# Reading a nanobody interface with a PAS domain

The starting design is a 123-residue nanobody that sets all three CDR loops against a PAS domain-containing protein from Ferrovibrio. Every structure and binding verdict here comes from prediction rather than measurement.

Target: MAFHVPVEIDSRDARAQFTRLAPEQAVANPDCRLAIDLWQAKRAGRAMPARADFDPVELKPILPRLILIEVIEDPPDFRYRLAGTMSRDLRGVEVTGHSVLELVPQQHGLRLWNDLCEMQRERSLQYVQISVIASSGEPMSYRVLRLPLGGDGETMDMVMVVQDYGNSLPLLRKYFDDARGGGR

Starting design: QVQLVESGGGLVQPGGSLRLSCAASGFTFSKHFMTWVRQAPGKGPEWIATIFWNGITSYDDSTKGRFTISRDNAKNTLYLQMTSLKPEDTALYYCAKPKGPWEPGNVDDLDYRGPGTQVTVSS

Structure prediction before any mutation:
């Protein structure tokens, strides 16, 4: 039986950079501002609010750009529980039910895994700019806001993500399509 | 009950090679990510490498290119192939299974680990 050979992430095909931004910058995006305001109001002095503290009606305005990632303890994983319609528009595939490590390009999945582990420890918001280079050589970027959730208010068991695509969605979609096909 | 048992250590000369094994039982090995850690006398634990269930790997810079982590899910076994060994690689090497999602490089919150196998590099 063949051993599992380590898979090297080919960054040349992904050409991605991940930059941490101050979470305060996220308020310039109205969807992110709504999510931050709700998150802060619901946490009520705890480290984080619970998923159950959010009424689905309150989230409806941002639902197309909303992602929920569940923390799975055994076997350990971060798994998509909900992905709004714009996640499918961006990536060209449905991610609900899959591990973050199944993201393509794999560089994106591993970076997200590491960022979520950091969030477990720090219990604080993250705002990240993801910068990629199109096959044409054109630089593109989008941002994601990540907010920890925990049923006991202290231990993260879910992550709320709000995607901020700006005006780059069609070009970003092509980037992810090319990565899934193994080409440009 | 989770059990991890390392083997393959020993005495080697500088520049030599060793292949460490970690036999796993008591959990569904193929669904877990696994890690190698080492600890030299008088030093804190040092992360070496992590391998995920889908074959993605991550390595500490100090051993990247010399050490290779791999797994055989049919045999419930984790491996560390070491080459170009140096005296600084002398340490107790052990494998670990974290309890929950766990960042590669974190050595402080390992839930289960084996007793380790000694690697000694000297002339």

Numbering is sequential along each chain, not by an antibody scheme. In CDR1, K31, H32 and F33 cover the target's P75–P76 loop, and F33 also reaches target W113. In CDR2, F52, W53 and I56 lie against a mostly helical patch that includes target L101, L110 and W113, while G55 and T57 meet target V7 and P6. In CDR3, P101 nestles by target F78 and W113, and E103 forms a salt bridge with target R121.

Each design is compared with the baseline, the best design so far.

## The flank of CDR2

The first design carries Y59L, and the predicted verdict is an improved binder. Neither tyrosine nor leucine touches the target steadily, so direct contacts do not explain the gain, although the pose shifts. Y59L joins the baseline.

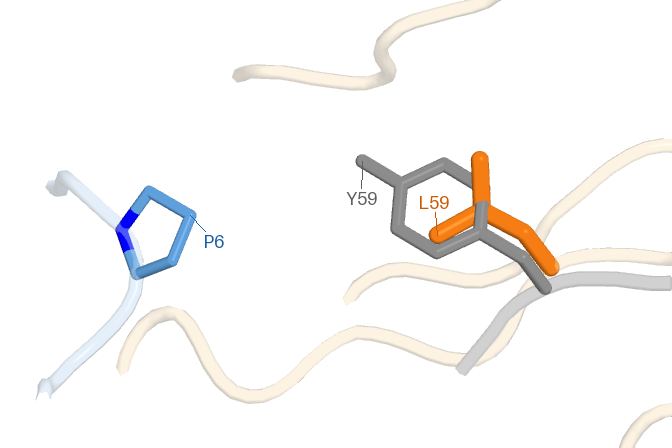
Y59L near target P6, with the old side chain gray, the new one orange and the target's residues blue. Throughout, dashed lines are the polar contacts of just the one model drawn; the text counts only contacts that most of the models share.

Against this baseline, T57S is predicted to be worse. In the shifted pose, T57 already lacks a steady target contact, and serine makes none either. The contacts leave the cost of losing a methyl group unexplained. T57 stays.

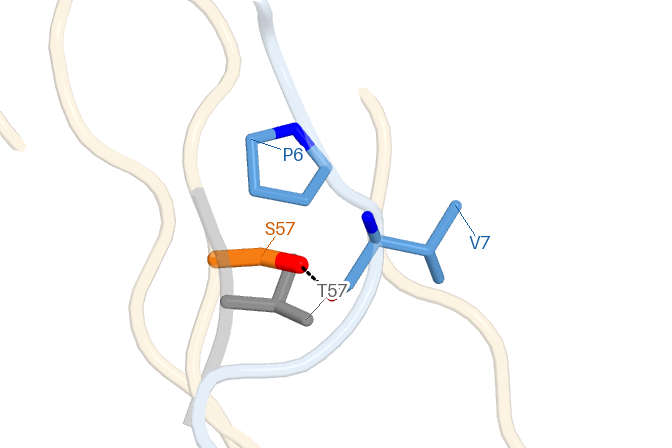
T57S near target P6 and V7.

## CDR1 and the target's proline loop

Consider K31V, which is predicted to hurt binding badly. Both side chains rest on target P75, but binder P101 loses its contact with target I72. A short, branched valine may seat the loop differently from a long, flexible lysine, with effects reaching CDR3. K31 stays.

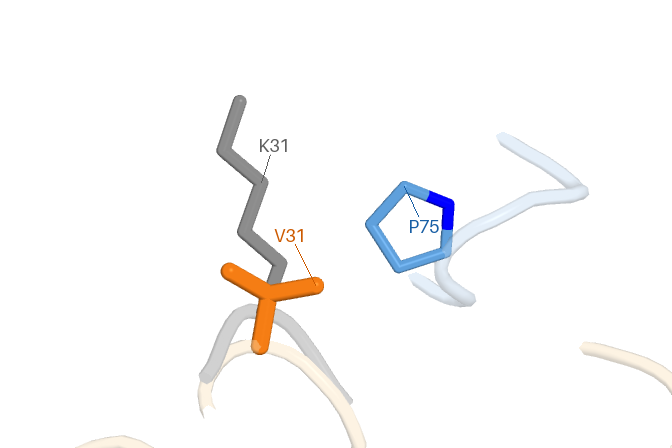
K31V beside target P75.

Relative to the baseline, F33W makes the modelled interaction weaker. Phenylalanine lies against target P76 and W113, whereas tryptophan only grazes W113, and the nanobody takes a different pose. The larger ring is probably too bulky for this space, and it is not kept.

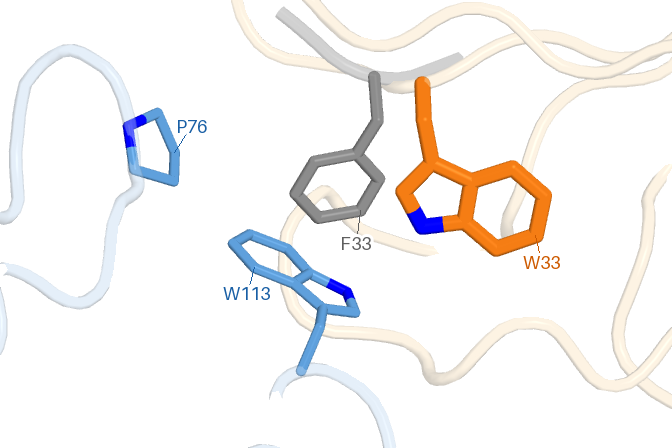
F33W with target P76 and W113.

## Across the loop and the helical patch

Following W53F, N54S and I56V, the complex is predicted to be far less stable. In the baseline, W53 covers target D77, L101 and W113, N54 hydrogen-bonds to the backbone of target L101, and I56 meets target L101, Q106 and L110. The variant cannot be placed reliably. Each replacement shortens a side chain, which may leave this patch underfilled, but none can be blamed alone.

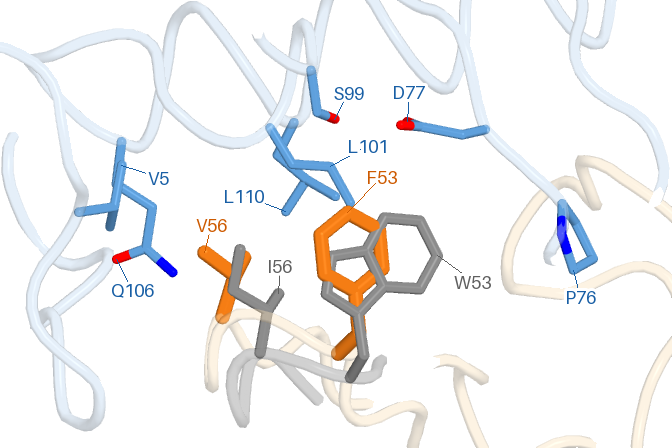
W53F and I56V among target residues including D77, L101, Q106 and L110.

Next come H32Y, F33I and I56T, with binding expected to be much looser. Baseline H32 hydrogen-bonds to target D74 and leans on P75 and P76, while binder F33 and I56 supply nonpolar packing. No dependable pose emerges, so lost packing is only a possible explanation. The baseline stands.

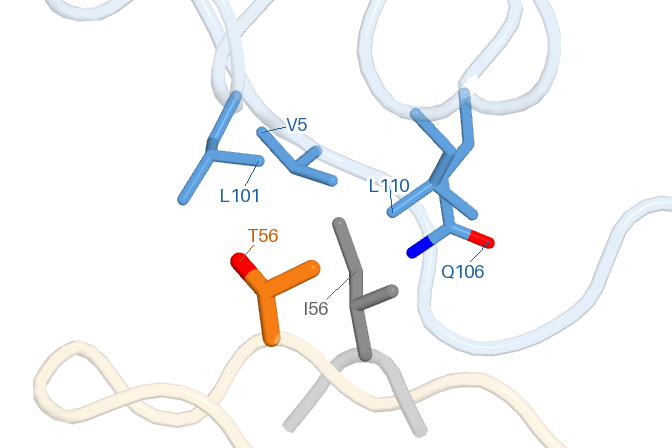
I56T with target V5, L101, Q106 and L110.

For F33P, L59H and D109G together, the computed verdict is an improved binder. Proline keeps the contact with target P76 but gives up W113. Binder positions 59 and 109 have no steady partner on the target before or after. The contacts do not reveal which replacement helps, and all three enter the baseline.

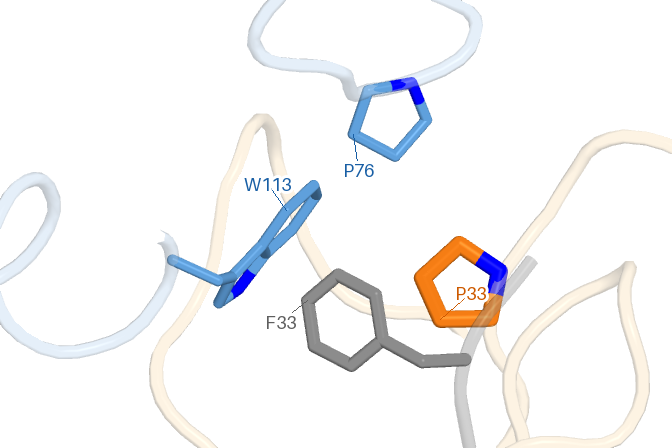
F33P with target P76 and W113.

Against the new baseline, P33A is predicted to be far worse. Proline rests on target P76, and with alanine the nanobody has no trustworthy placement. A lone methyl group may offer too little nonpolar surface here, or the loop may change shape. P33 stays.

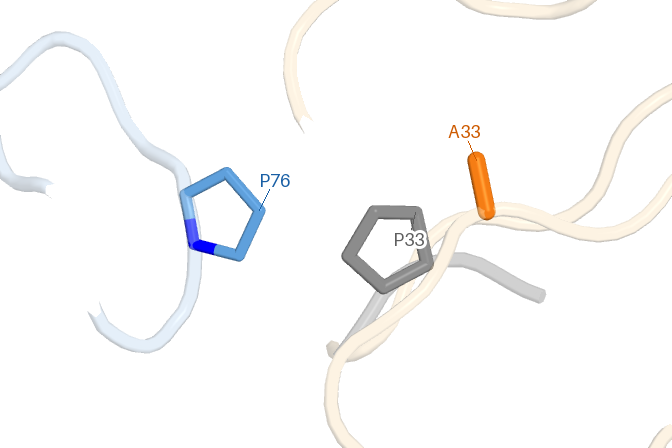
P33A beside target P76.

Now take H32Y, W53R and D108R, which together are predicted to hurt binding severely. H32 holds the target's D74–P76 stretch, W53 spans target D77, L101 and W113, and binder D108 has no steady contact. The variant's pose is uncertain. Arginine might seem a match for target D77, but it is probably a poor substitute for a broad aromatic face. None of the three is kept.

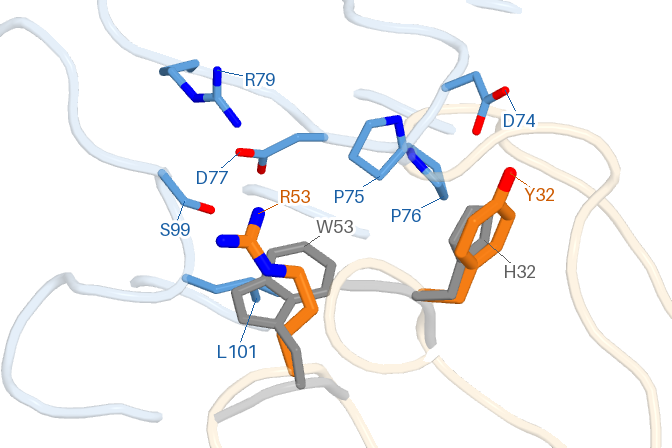
W53R and H32Y, laid onto the earlier pose, near target D74, P75, P76, D77 and L101.

## CDR3 and the surface around target W113

Relative to the baseline, F52G, G55R and E103R make the predicted interaction much weaker. F52 covers target L101, L110 and W113, G55 has no steady contact in this baseline, and E103 touches target C117 while pairing with R121. No reliable pose results. Glycine removes an aromatic ring, and arginine at 103 reverses a salt-bridging charge, so either could contribute. The baseline is unchanged.

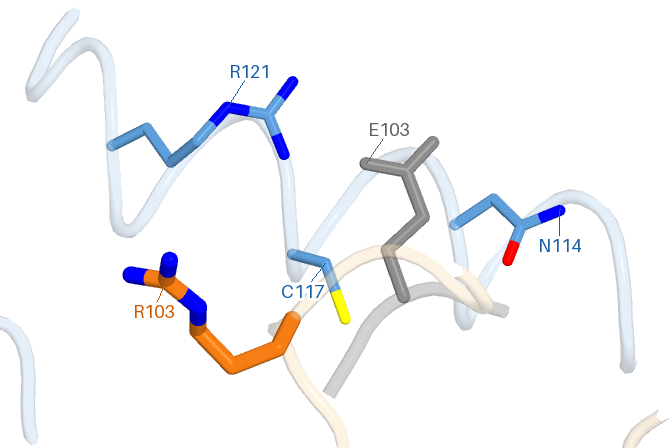
E103R, laid onto the earlier pose, with target N114, C117 and R121.

Following P33M, P101L and P104I, the modelled complex is more stable. The pose shifts, and position 33 trades target P76 for W113. Binder L101 keeps target P76, D77, F78 and W113 while releasing V71, I72 and E73. Where P104 only brushes target W113 and N114, I104 packs against both and adds a backbone hydrogen bond to N114.

Elsewhere, binder S58 gains target L110 and E103 gains target N114, while H32 loses its hold on the target's D74–P76 stretch. Gathering three nonpolar side chains around target W113 plausibly outweighs those losses. All three replacements join the baseline.

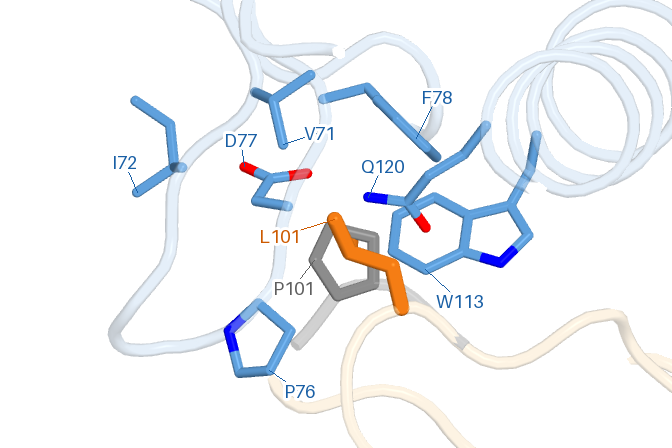
P101L among target residues including V71, I72, P76, F78 and W113.

With F29L, W53R and I104R, binding is expected to be far looser. F29 has no steady target contact, but W53 lies on target D77 and L101, and I104 on target W113 and N114. The variant finds no convincing pose, perhaps because two packing positions now carry charges that are costly to bury. It is set aside.

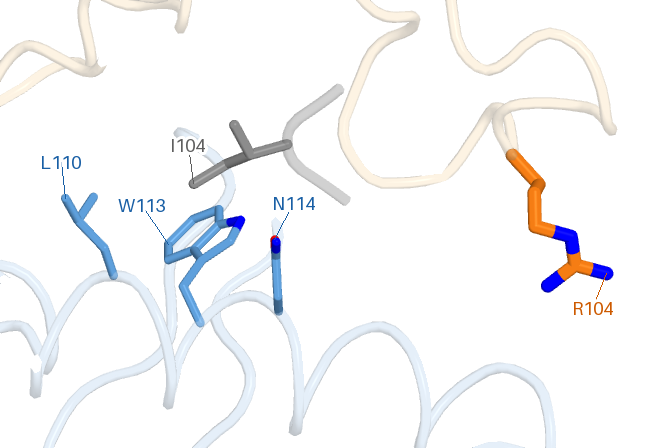
I104R, laid onto the earlier pose, with target L110, W113 and N114.

For H32Y, L101P and I104P, the predicted verdict is a greatly impaired binder. The pose shifts, and position 32 loses its faint touch on target P76. Binder P101 retains only target P76, while P104 merely skims target N114, C117 and R121, without the backbone hydrogen bond. Neither proline reaches target W113, which may explain the decline. The baseline holds.

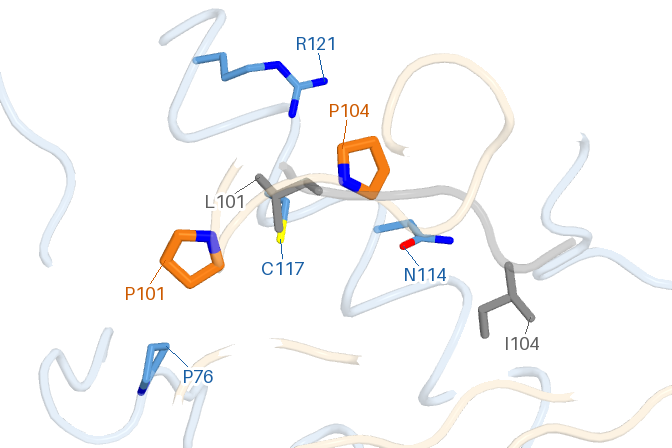
L101P and I104P with target P76, N114, C117 and R121, the old binder laid onto the new pose.

Against the baseline, N54F, S58D and I104P are predicted to be far worse. F54 turns light contact into packing on target S99, L101 and E102. However, D58 leaves target L110 and only grazes N114, and P104 again loses firm packing and the hydrogen bond. Added contact at one position evidently does not rescue the combination, which is dropped.

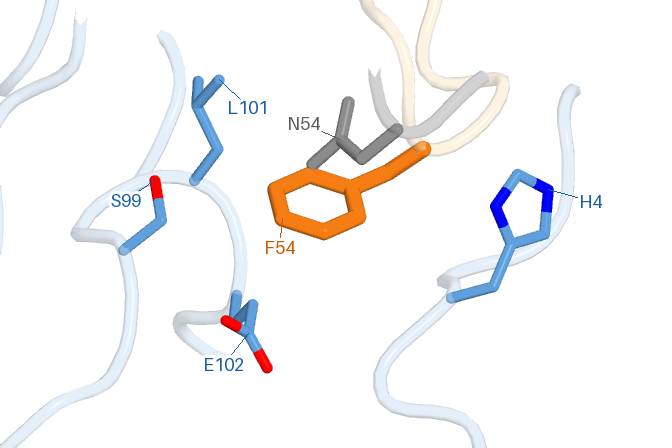
N54F with target H4, S99, L101 and E102.

Consider W102M, which leaves predicted binding about the same. Both residues make a backbone hydrogen bond to target W113, which may be why the side chain can vary. Binder I104 gains target L110, while M33 loses target W113 and S58 loses target L110. The baseline keeps W102.

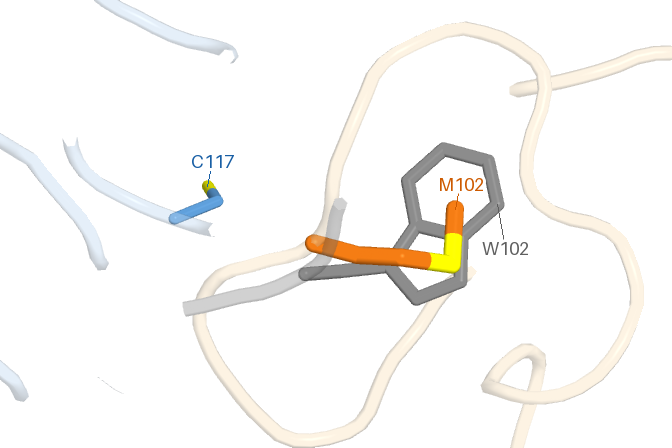
W102M near target C117.

Relative to the baseline, L101P alone makes the computed interaction weaker. The pose shifts, and proline keeps target P76 and F78 and picks up E73, but loses D77 and W113. Binder S58 also leaves target L110. This isolates a benefit of leucine in this background, probably its reach from the target's loop to the helix. Leucine stays.

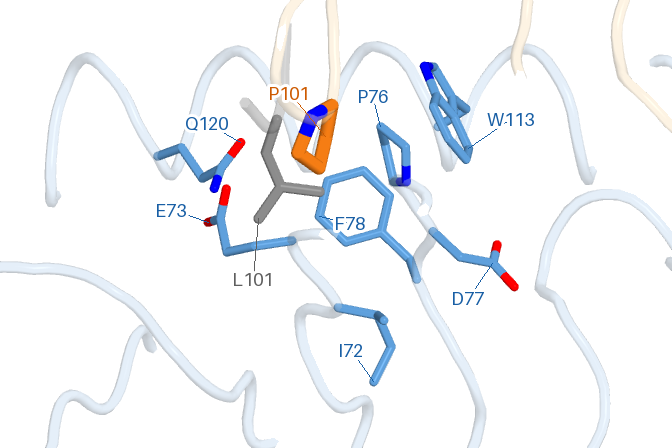
L101P among target residues including E73, P76, D77, F78 and W113.

## The whole interface

The best design carries F33M, Y59H, P101L, P104I and D109G relative to the start. It is predicted to bind far better, with a confidently modelled interface.

Final design: QVQLVESGGGLVQPGGSLRLSCAASGFTFSKHMMTWVRQAPGKGPEWIATIFWNGITSHDDSTKGRFTISRDNAKNTLYLQMTSLKPEDTALYYCAKPKGLWEIGNVDGLDYRGPGTQVTVSS

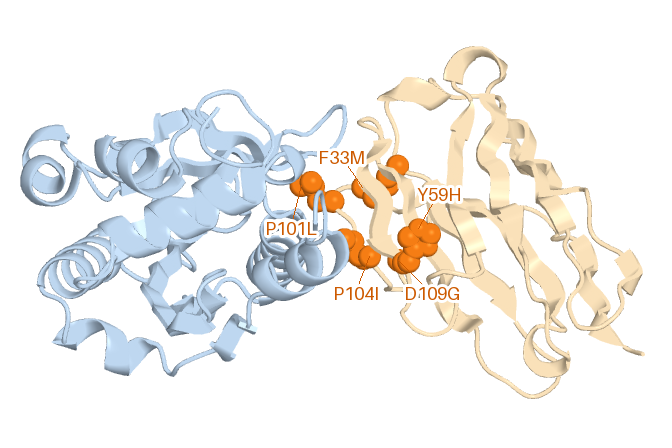
The final complex, with the target pale blue, the binder pale orange and side chains that differ from the start as orange spheres.

The predictions favor nonpolar packing around target W113, supplied by binder M33, F52, L101 and I104. Of these, leucine at 101 has the most direct support. They also favor keeping aromatic W53 and aliphatic I56 against target L101, and acidic E103 opposite target R121, although these positions change only in combinations. Beside target P75, lysine at 31 is strongly preferred to valine. Position 102 contributes a backbone hydrogen bond with either tryptophan or methionine.

The predictions disfavor tryptophan or alanine at 33, serine at 57 and a return to proline at 101. They also disfavor combinations that shrink the CDR2 packing residues, restore proline at 104, or put arginine at 53, 103 or 104.